One leucine stood out at the site, lying on a target helix where the first and second helices of a 71-residue minibinder converged. The target was the mannitol-specific phosphotransferase enzyme IIA component from Actinomycetes. All structures and binding effects described here were computed, not measured.

Target sequence: MRDGLLDPRAVLLHESAADRDAAIRRCGQALVDVGAVAPSYVEAMLERERTISTYVGEGVAIPHGTAASKEDVERDAICVVRFPGGVDWDGEPVTLCVGIAAAGDGHVPLLAALADILLDPDRARTLREATEVSQVIKELS

Starting binder: SRELARIFLRMLKQRGGEMSPDEILKFLARNRRLIRRDPGVVEEIREYIRENFSDPEAILRRFEEILAANQ

Predicted starting complex, target first:
Amino acid sequence: MRDGLLDPRAVLLHESAADRDAAIRRCGQALVDVGAVAPSYVEAMLERERTISTYVGEGVAIPHGTAASKEDVERDAICVVRFPGGVDWDGEPVTLCVGIAAAGDGHVPLLAALADILLDPDRARTLREATEVSQVIKELS
Amino acid sequence: SRELARIFLRMLKQRGGEMSPDEILKFLARNRRLIRRDPGVVEEIREYIRENFSDPEAILRRFEEILAANQ
Repeated sequence: MRDGLLDPRAVLLHESAADRDAAIRRCGQALVDVGAVAPSYVEAMLERERTISTYVGEGVAIPHGTAASKEDVERDAICVVRFPGGVDWDGEPVTLCVGIAAAGDGHVPLLAALADILLDPDRARTLREATEVSQVIKELS
Repeated sequence: SRELARIFLRMLKQRGGEMSPDEILKFLARNRRLIRRDPGVVEEIREYIRENFSDPEAILRRFEEILAANQ
């Protein structure tokens, strides 16, 4: 994963959300707060979830915006937002969201790098269970 | 495990409509050993290719070559 994609301020390990939309908004706001996306990107993330859910299995979702919302992305970035109490995602409990902002053609390499992490059981466990922001930053660098 | 192959399939489907044929084939090749473990996932990938590309037969032929590679 490229250096600079994950700002420590966008690693939120102890969040709660009332529902899926609230969880997605929290991820979007984390990306707004680090200057990676315009506020309108948050609404695009909600819209994107409605087409094909971004749930990828084993408690993980990867919220991101629509193809049309790429103009709202100032730079490539991710956030890591954990919900230890779980968030209902159409009947699946989600505890880990990796929010994604990609400008231009950065989407495909970012997806591939994230897939490498999620498909490695030890690295994925670290993302789900790490208690310190620095552990998450290290895993994704 | 089969769960990991299913995670791969779902990751593919997230942005597959924005991938070129070459990009999807590289993503498939990188993960071929995992994909081969689950014939159901292999068939779902074939269906995904048929549904999402204008020339699916050329891509499907290359996918079969990837599945057969090194063995």

That leucine, L119, belonged to a hydrophobic stretch of the target with L111, A115 and L118, beside a loop carrying V56, G57 and E58. The binder's first helix spanned both features, while its second reached target V108, A112 and D116. Each variant was made from the best design so far, the template.

The first variant was I7->R/R15->F. In the first helix, I7 had rested on target G57, E58 and L119, and R15 on H64, H107 and L111, near the positive K70. Versus the starting design, the pair was predicted to bind better, and it became the template. R7 hydrogen-bonded to the target backbone at V56, G57 and L118, while F15 lay against I62, H64 and L111. Both the polar anchoring and the relief of charge repulsion may have helped.

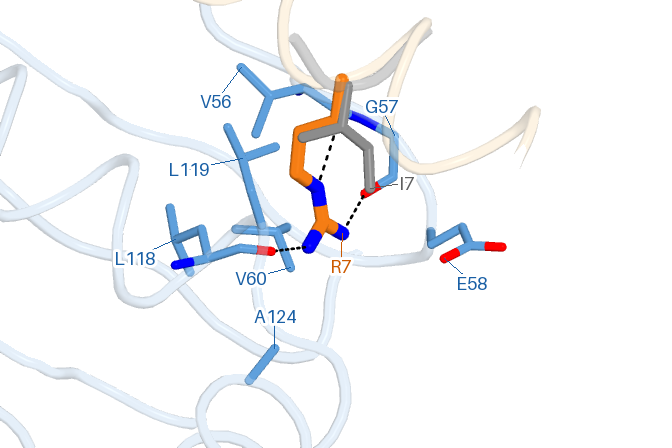
I7->R beside target V56, G57, E58 and L118, with the old side chain gray, the new one orange and target residues blue. These views use one predicted model apiece and draw its polar contacts as dashes; a bond that most other predictions lack is treated as absent in the text.

In F15->I/E23->A, the swaps replaced that ring and a second-helix glutamate touching target V108. When it came to this pair, modelled binding got much worse. I15 kept only target L111, and A23 hardly reached V108. Isoleucine was probably too short to cover the patch, though either swap could have been responsible.

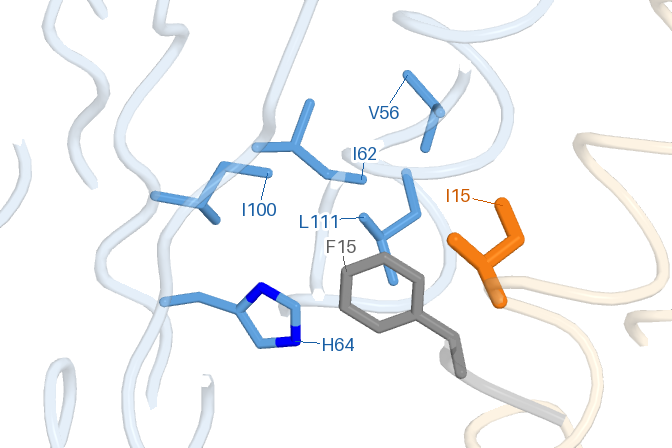
F15->I with target I62, H64 and L111.

M19->R/R30->Y changed a loop methionine lying on target V108 and a second-helix arginine that touched A112 and paired with D116. The outcome was a large predicted loss of binding. R19 met target H107 instead, and Y30 retained only A112. Giving up a hydrophobic contact and a salt bridge together was the likely cost.

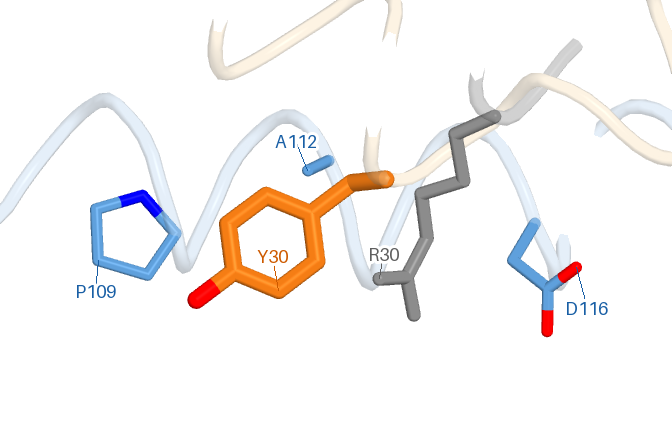
R30->Y with target P109, A112 and D116.

F8->M/N31->I involved two neighbours of target L119, which F8 pressed against and N31 only grazed. Versus the template, this variant was expected to bind far worse. It gave no reliable model of the complex, so no contacts could explain the result or separate the swaps.

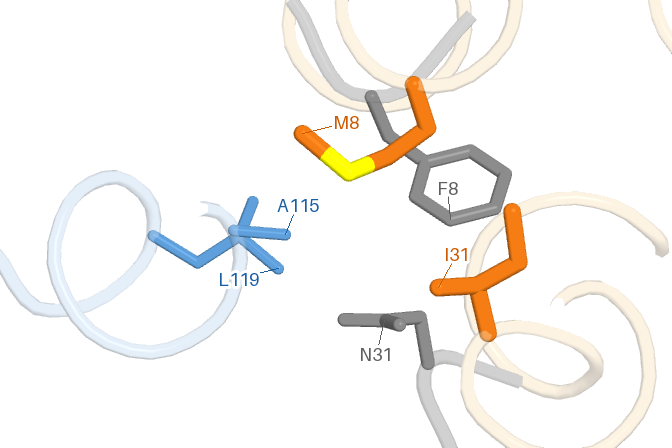
F8->M/N31->I with target A115 and L119.

Next came R10->M/Q14->Y. R10 had leaned on target V56, while Q14 touched T54 and hydrogen-bonded to R48 and the S53 backbone. With these swaps, computed binding got much worse. M10 still met target V56, and Y14 bonded to the backbone of S53 and Y55, but the bond to R48 was gone. That may have mattered, as may the separation of binder M11 from target V56.

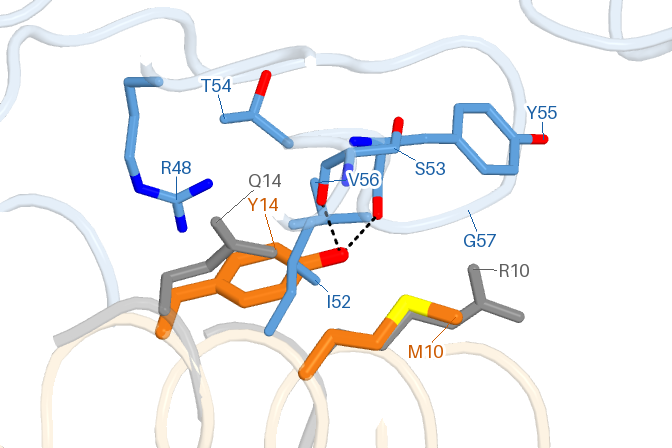
R10->M/Q14->Y with target R48, S53, Y55 and V56.

L4->V/F8->Y altered two residues on target L119, with L4 also reaching P121. The result was a large drop in predicted binding. Both replacements still touched L119, but V4 fell short of P121, and binder R7 lost its bonds to target V56 and G57. Changing the packing here perhaps unsettled the neighbouring arginine.

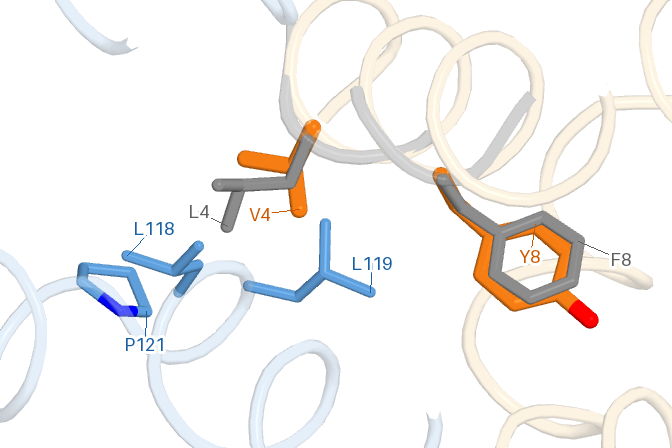
L4->V/F8->Y with target L118, L119 and P121.

N31->W changed only the second-helix asparagine that had grazed target L119. Versus the template, it was predicted to bind better, and it was carried forward. The indole lay across target A115, D116 and L119, presumably burying surface that asparagine was too small to cover. This apparently outweighed the contacts that binder F27 and R30 lost with target A112.

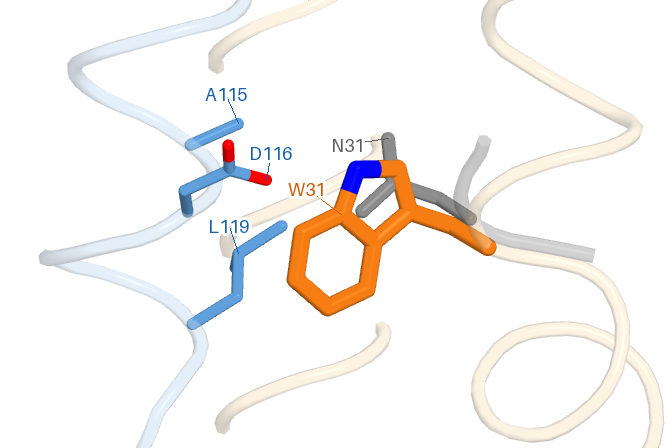
N31->W with target A115, D116 and L119.

M11->F replaced a methionine nestled among target V56, L111, L114, A115, L118 and L119. Here, modelled binding got much worse. The ring picked up target I62 but lost L114, L118 and L119, and binder R7 let go of V56. A rigid ring probably could not follow the hollow as the flexible methionine had.

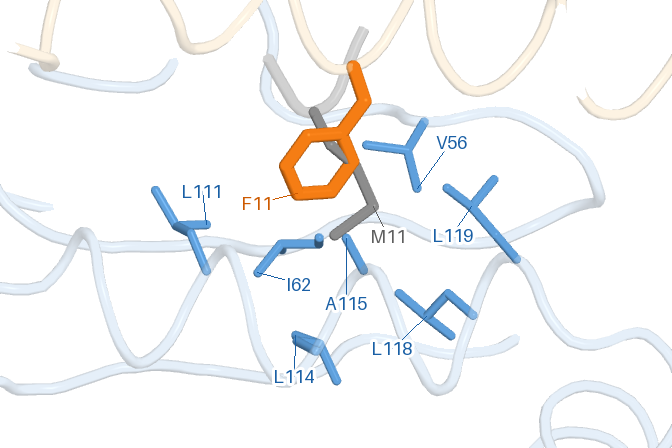
M11->F with target V56, I62, L111, L114 and L118.

In E3->D/R10->Q, the old glutamate had touched the like-charged target E58, and the arginine V56. The outcome was a predicted loss of binding. D3 stayed near the charge of E58 without packing against it, while Q10 kept V56. The shorter acid may have retained the repulsion while giving up the contact, although the glutamine could also have contributed.

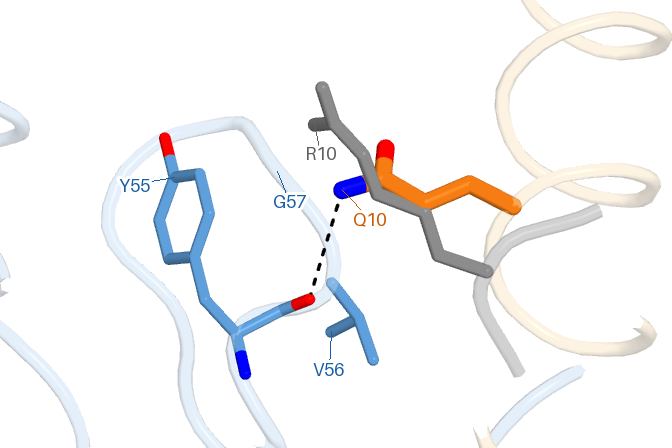
R10->Q with target Y55, V56 and G57.

L4->F/R10->Y put rings where leucine had met target L119 and P121 and arginine had met V56. Versus the template, it was expected to bind far worse. Y10 added target Y55, but F4 lost P121, and binder R7 came away from target V56, V60 and L118. The bulkier neighbours seemed to displace R7.

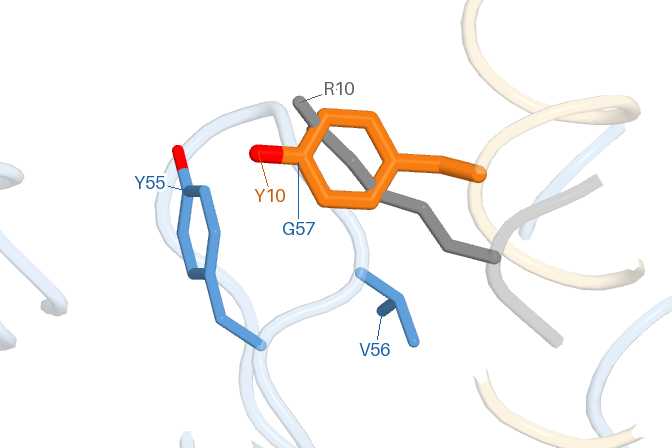
R10->Y with target Y55, V56 and G57.

R10->P changed the same arginine over target V56, this time alone. With proline there, computed binding got much worse. P10 still touched V56, but binder E3, L4 and R7 each lost a contact. Proline lacks the amide hydrogen that a helix needs, so it probably distorted the first helix.

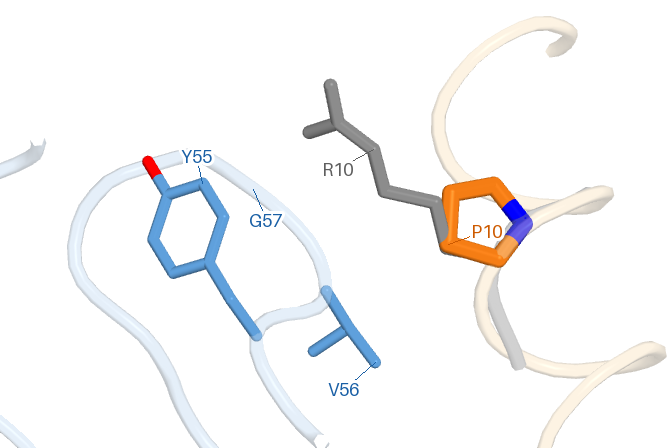
R10->P with target Y55, V56 and G57.

M11->Q exchanged the methionine between target V56 and the leucine-rich helix for an amide of similar length. The outcome was a large loss of predicted binding, and the binder could not be placed with confidence. Burying a polar group among hydrophobic side chains was the likely penalty.

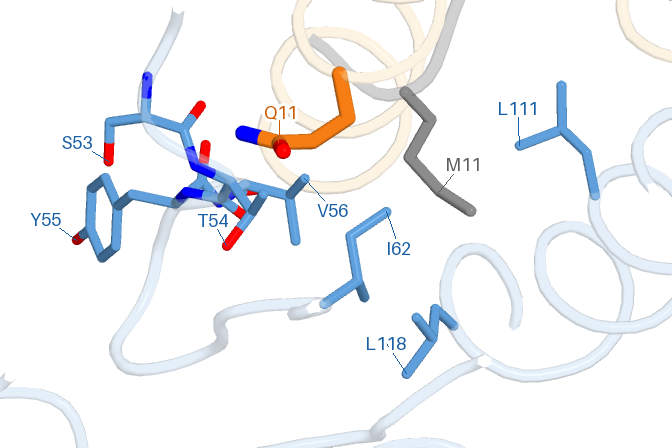
M11->Q, laid onto the earlier design's pose, with target V56, I62, L111 and L118.

E3->V/E18->L removed two acids, one against target E58, the other in the binder's loop, touching target H107 and salt-bridged to K70. For this pair, modelled binding stayed about where it was, and the template was kept. V3 touched E58 and L18 touched H107. Losing a repulsion may have offset losing an attraction, or neither mattered much.

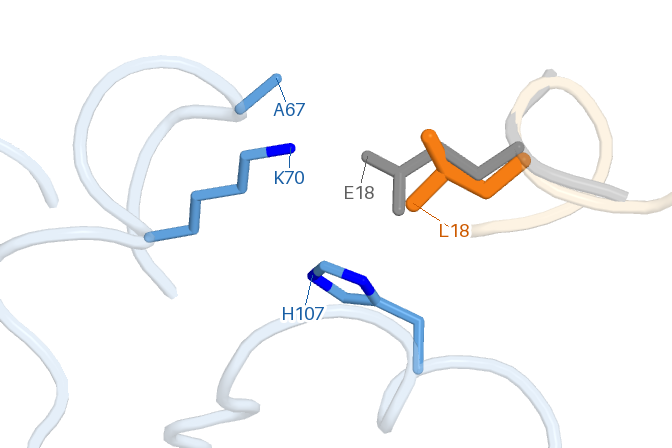
E18->L with target A67, K70 and H107.

F15->R restored the original arginine where the ring had covered target I62, H64 and L111. Versus the template, the reversion was predicted to bind far worse, and no trustworthy pose emerged. This single swap showed that the template depended on F15, probably because a charge suited that largely nonpolar patch poorly, especially near target K70.

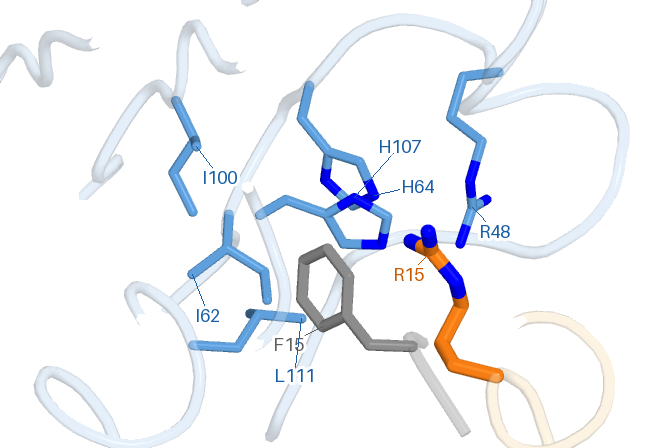
F15->R with target I62, H64, H107 and L111.

E3->R/E18->N revisited the glutamates beside target E58 and K70. The outcome was a predicted gain in binding, and this became the template. R3 formed a salt bridge with target E58, whereas N18 only brushed V108. Binder F15 also shifted from target I62 and H64 toward V108. Turning repulsion into attraction was the plausible reason, though R3 was never tested alone.

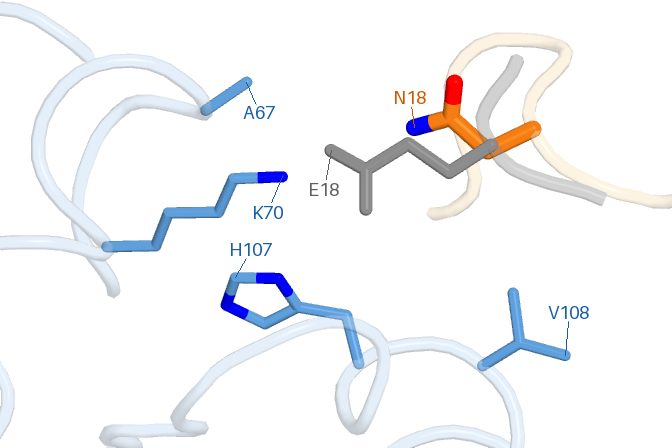
E18->N with target K70, H107 and V108.

R7->Q/R10->L replaced the arginine bonded to the target backbone at V56, G57, E58 and L118, and the one resting on Y55 and V56. With these swaps, computed binding got much worse. The binder sat in a different pose, with Q7 bonded to the backbone of target S53 and L10 on I52. Glutamine probably could not bridge loop and helix as arginine had, though L10 may have shared the blame.

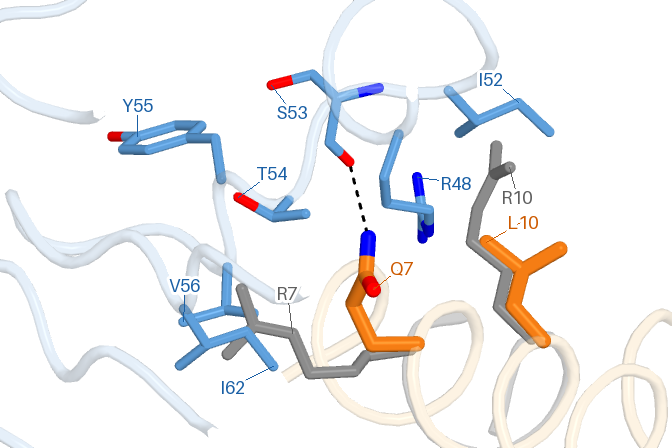
R7->Q/R10->L, with the old binder laid onto the new pose, beside target I52, S53, T54 and V56.

M19->F/E23->A changed the methionine on target V108 and the glutamate that by then just skimmed it. The result was a large loss of predicted binding. F19 and A23 made much the same contacts, so the local picture offered no explanation. Farther away, binder L4 lost target P121, and R7 left V56 to pair with E58, near the target's positive R128.

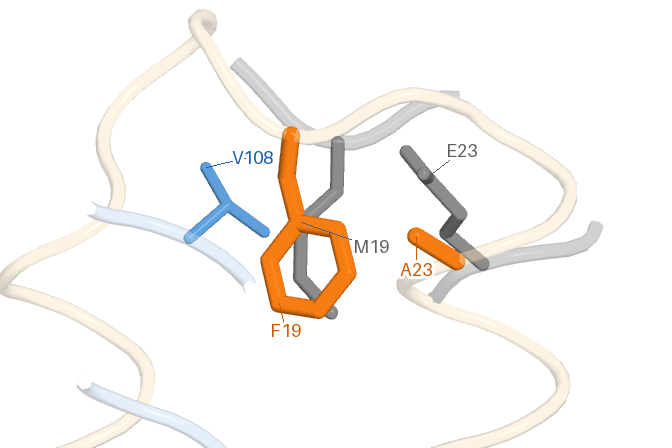
M19->F/E23->A with target V108.

The best design overall carried E3->R/I7->R/R15->F/E18->N/N31->W. It was predicted to bind far better than the start, with a confidently modelled interface.

Final binder: SRRLARRFLRMLKQFGGNMSPDEILKFLARWRRLIRRDPGVVEEIREYIRENFSDPEAILRRFEEILAANQ

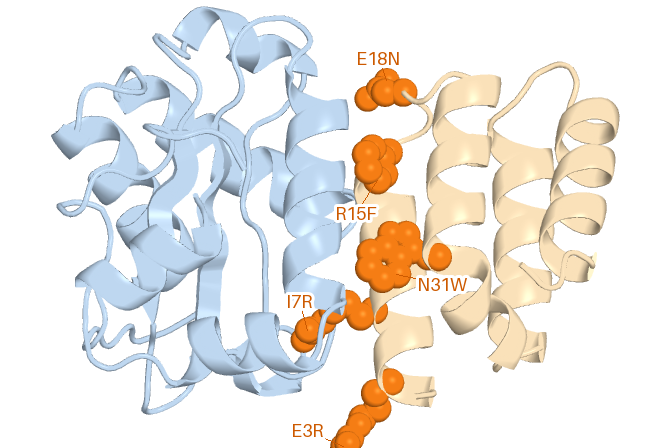
The final complex, with the target pale blue, the binder pale orange and side chains that differ from the start as orange spheres.

The predictions favored a hydrophobic centre held by polar contacts at its edges. On the binder, that meant a flexible methionine at 11 between target V56 and L118, phenylalanine at 15 over L111, and tryptophan at 31 against D116 and L119. Binder L4 and F8 completed the cover of target L119, while M19 and F27 lay on V108 and A112 respectively.

The polar preferences rested on paired swaps and were less certain. They pointed to arginine at binder position 7 to tie together the backbone of the target's loop and helix, arginine at 3 opposite E58, glutamine at 14 for R48 and S53, and arginine at 30 for D116. The models argued against a ring or an amide at 11, a positive charge at 15 and proline within the first helix. They also disfavored changes that loosened binder R7 from target V56, a feature shared by many of the largest predicted losses.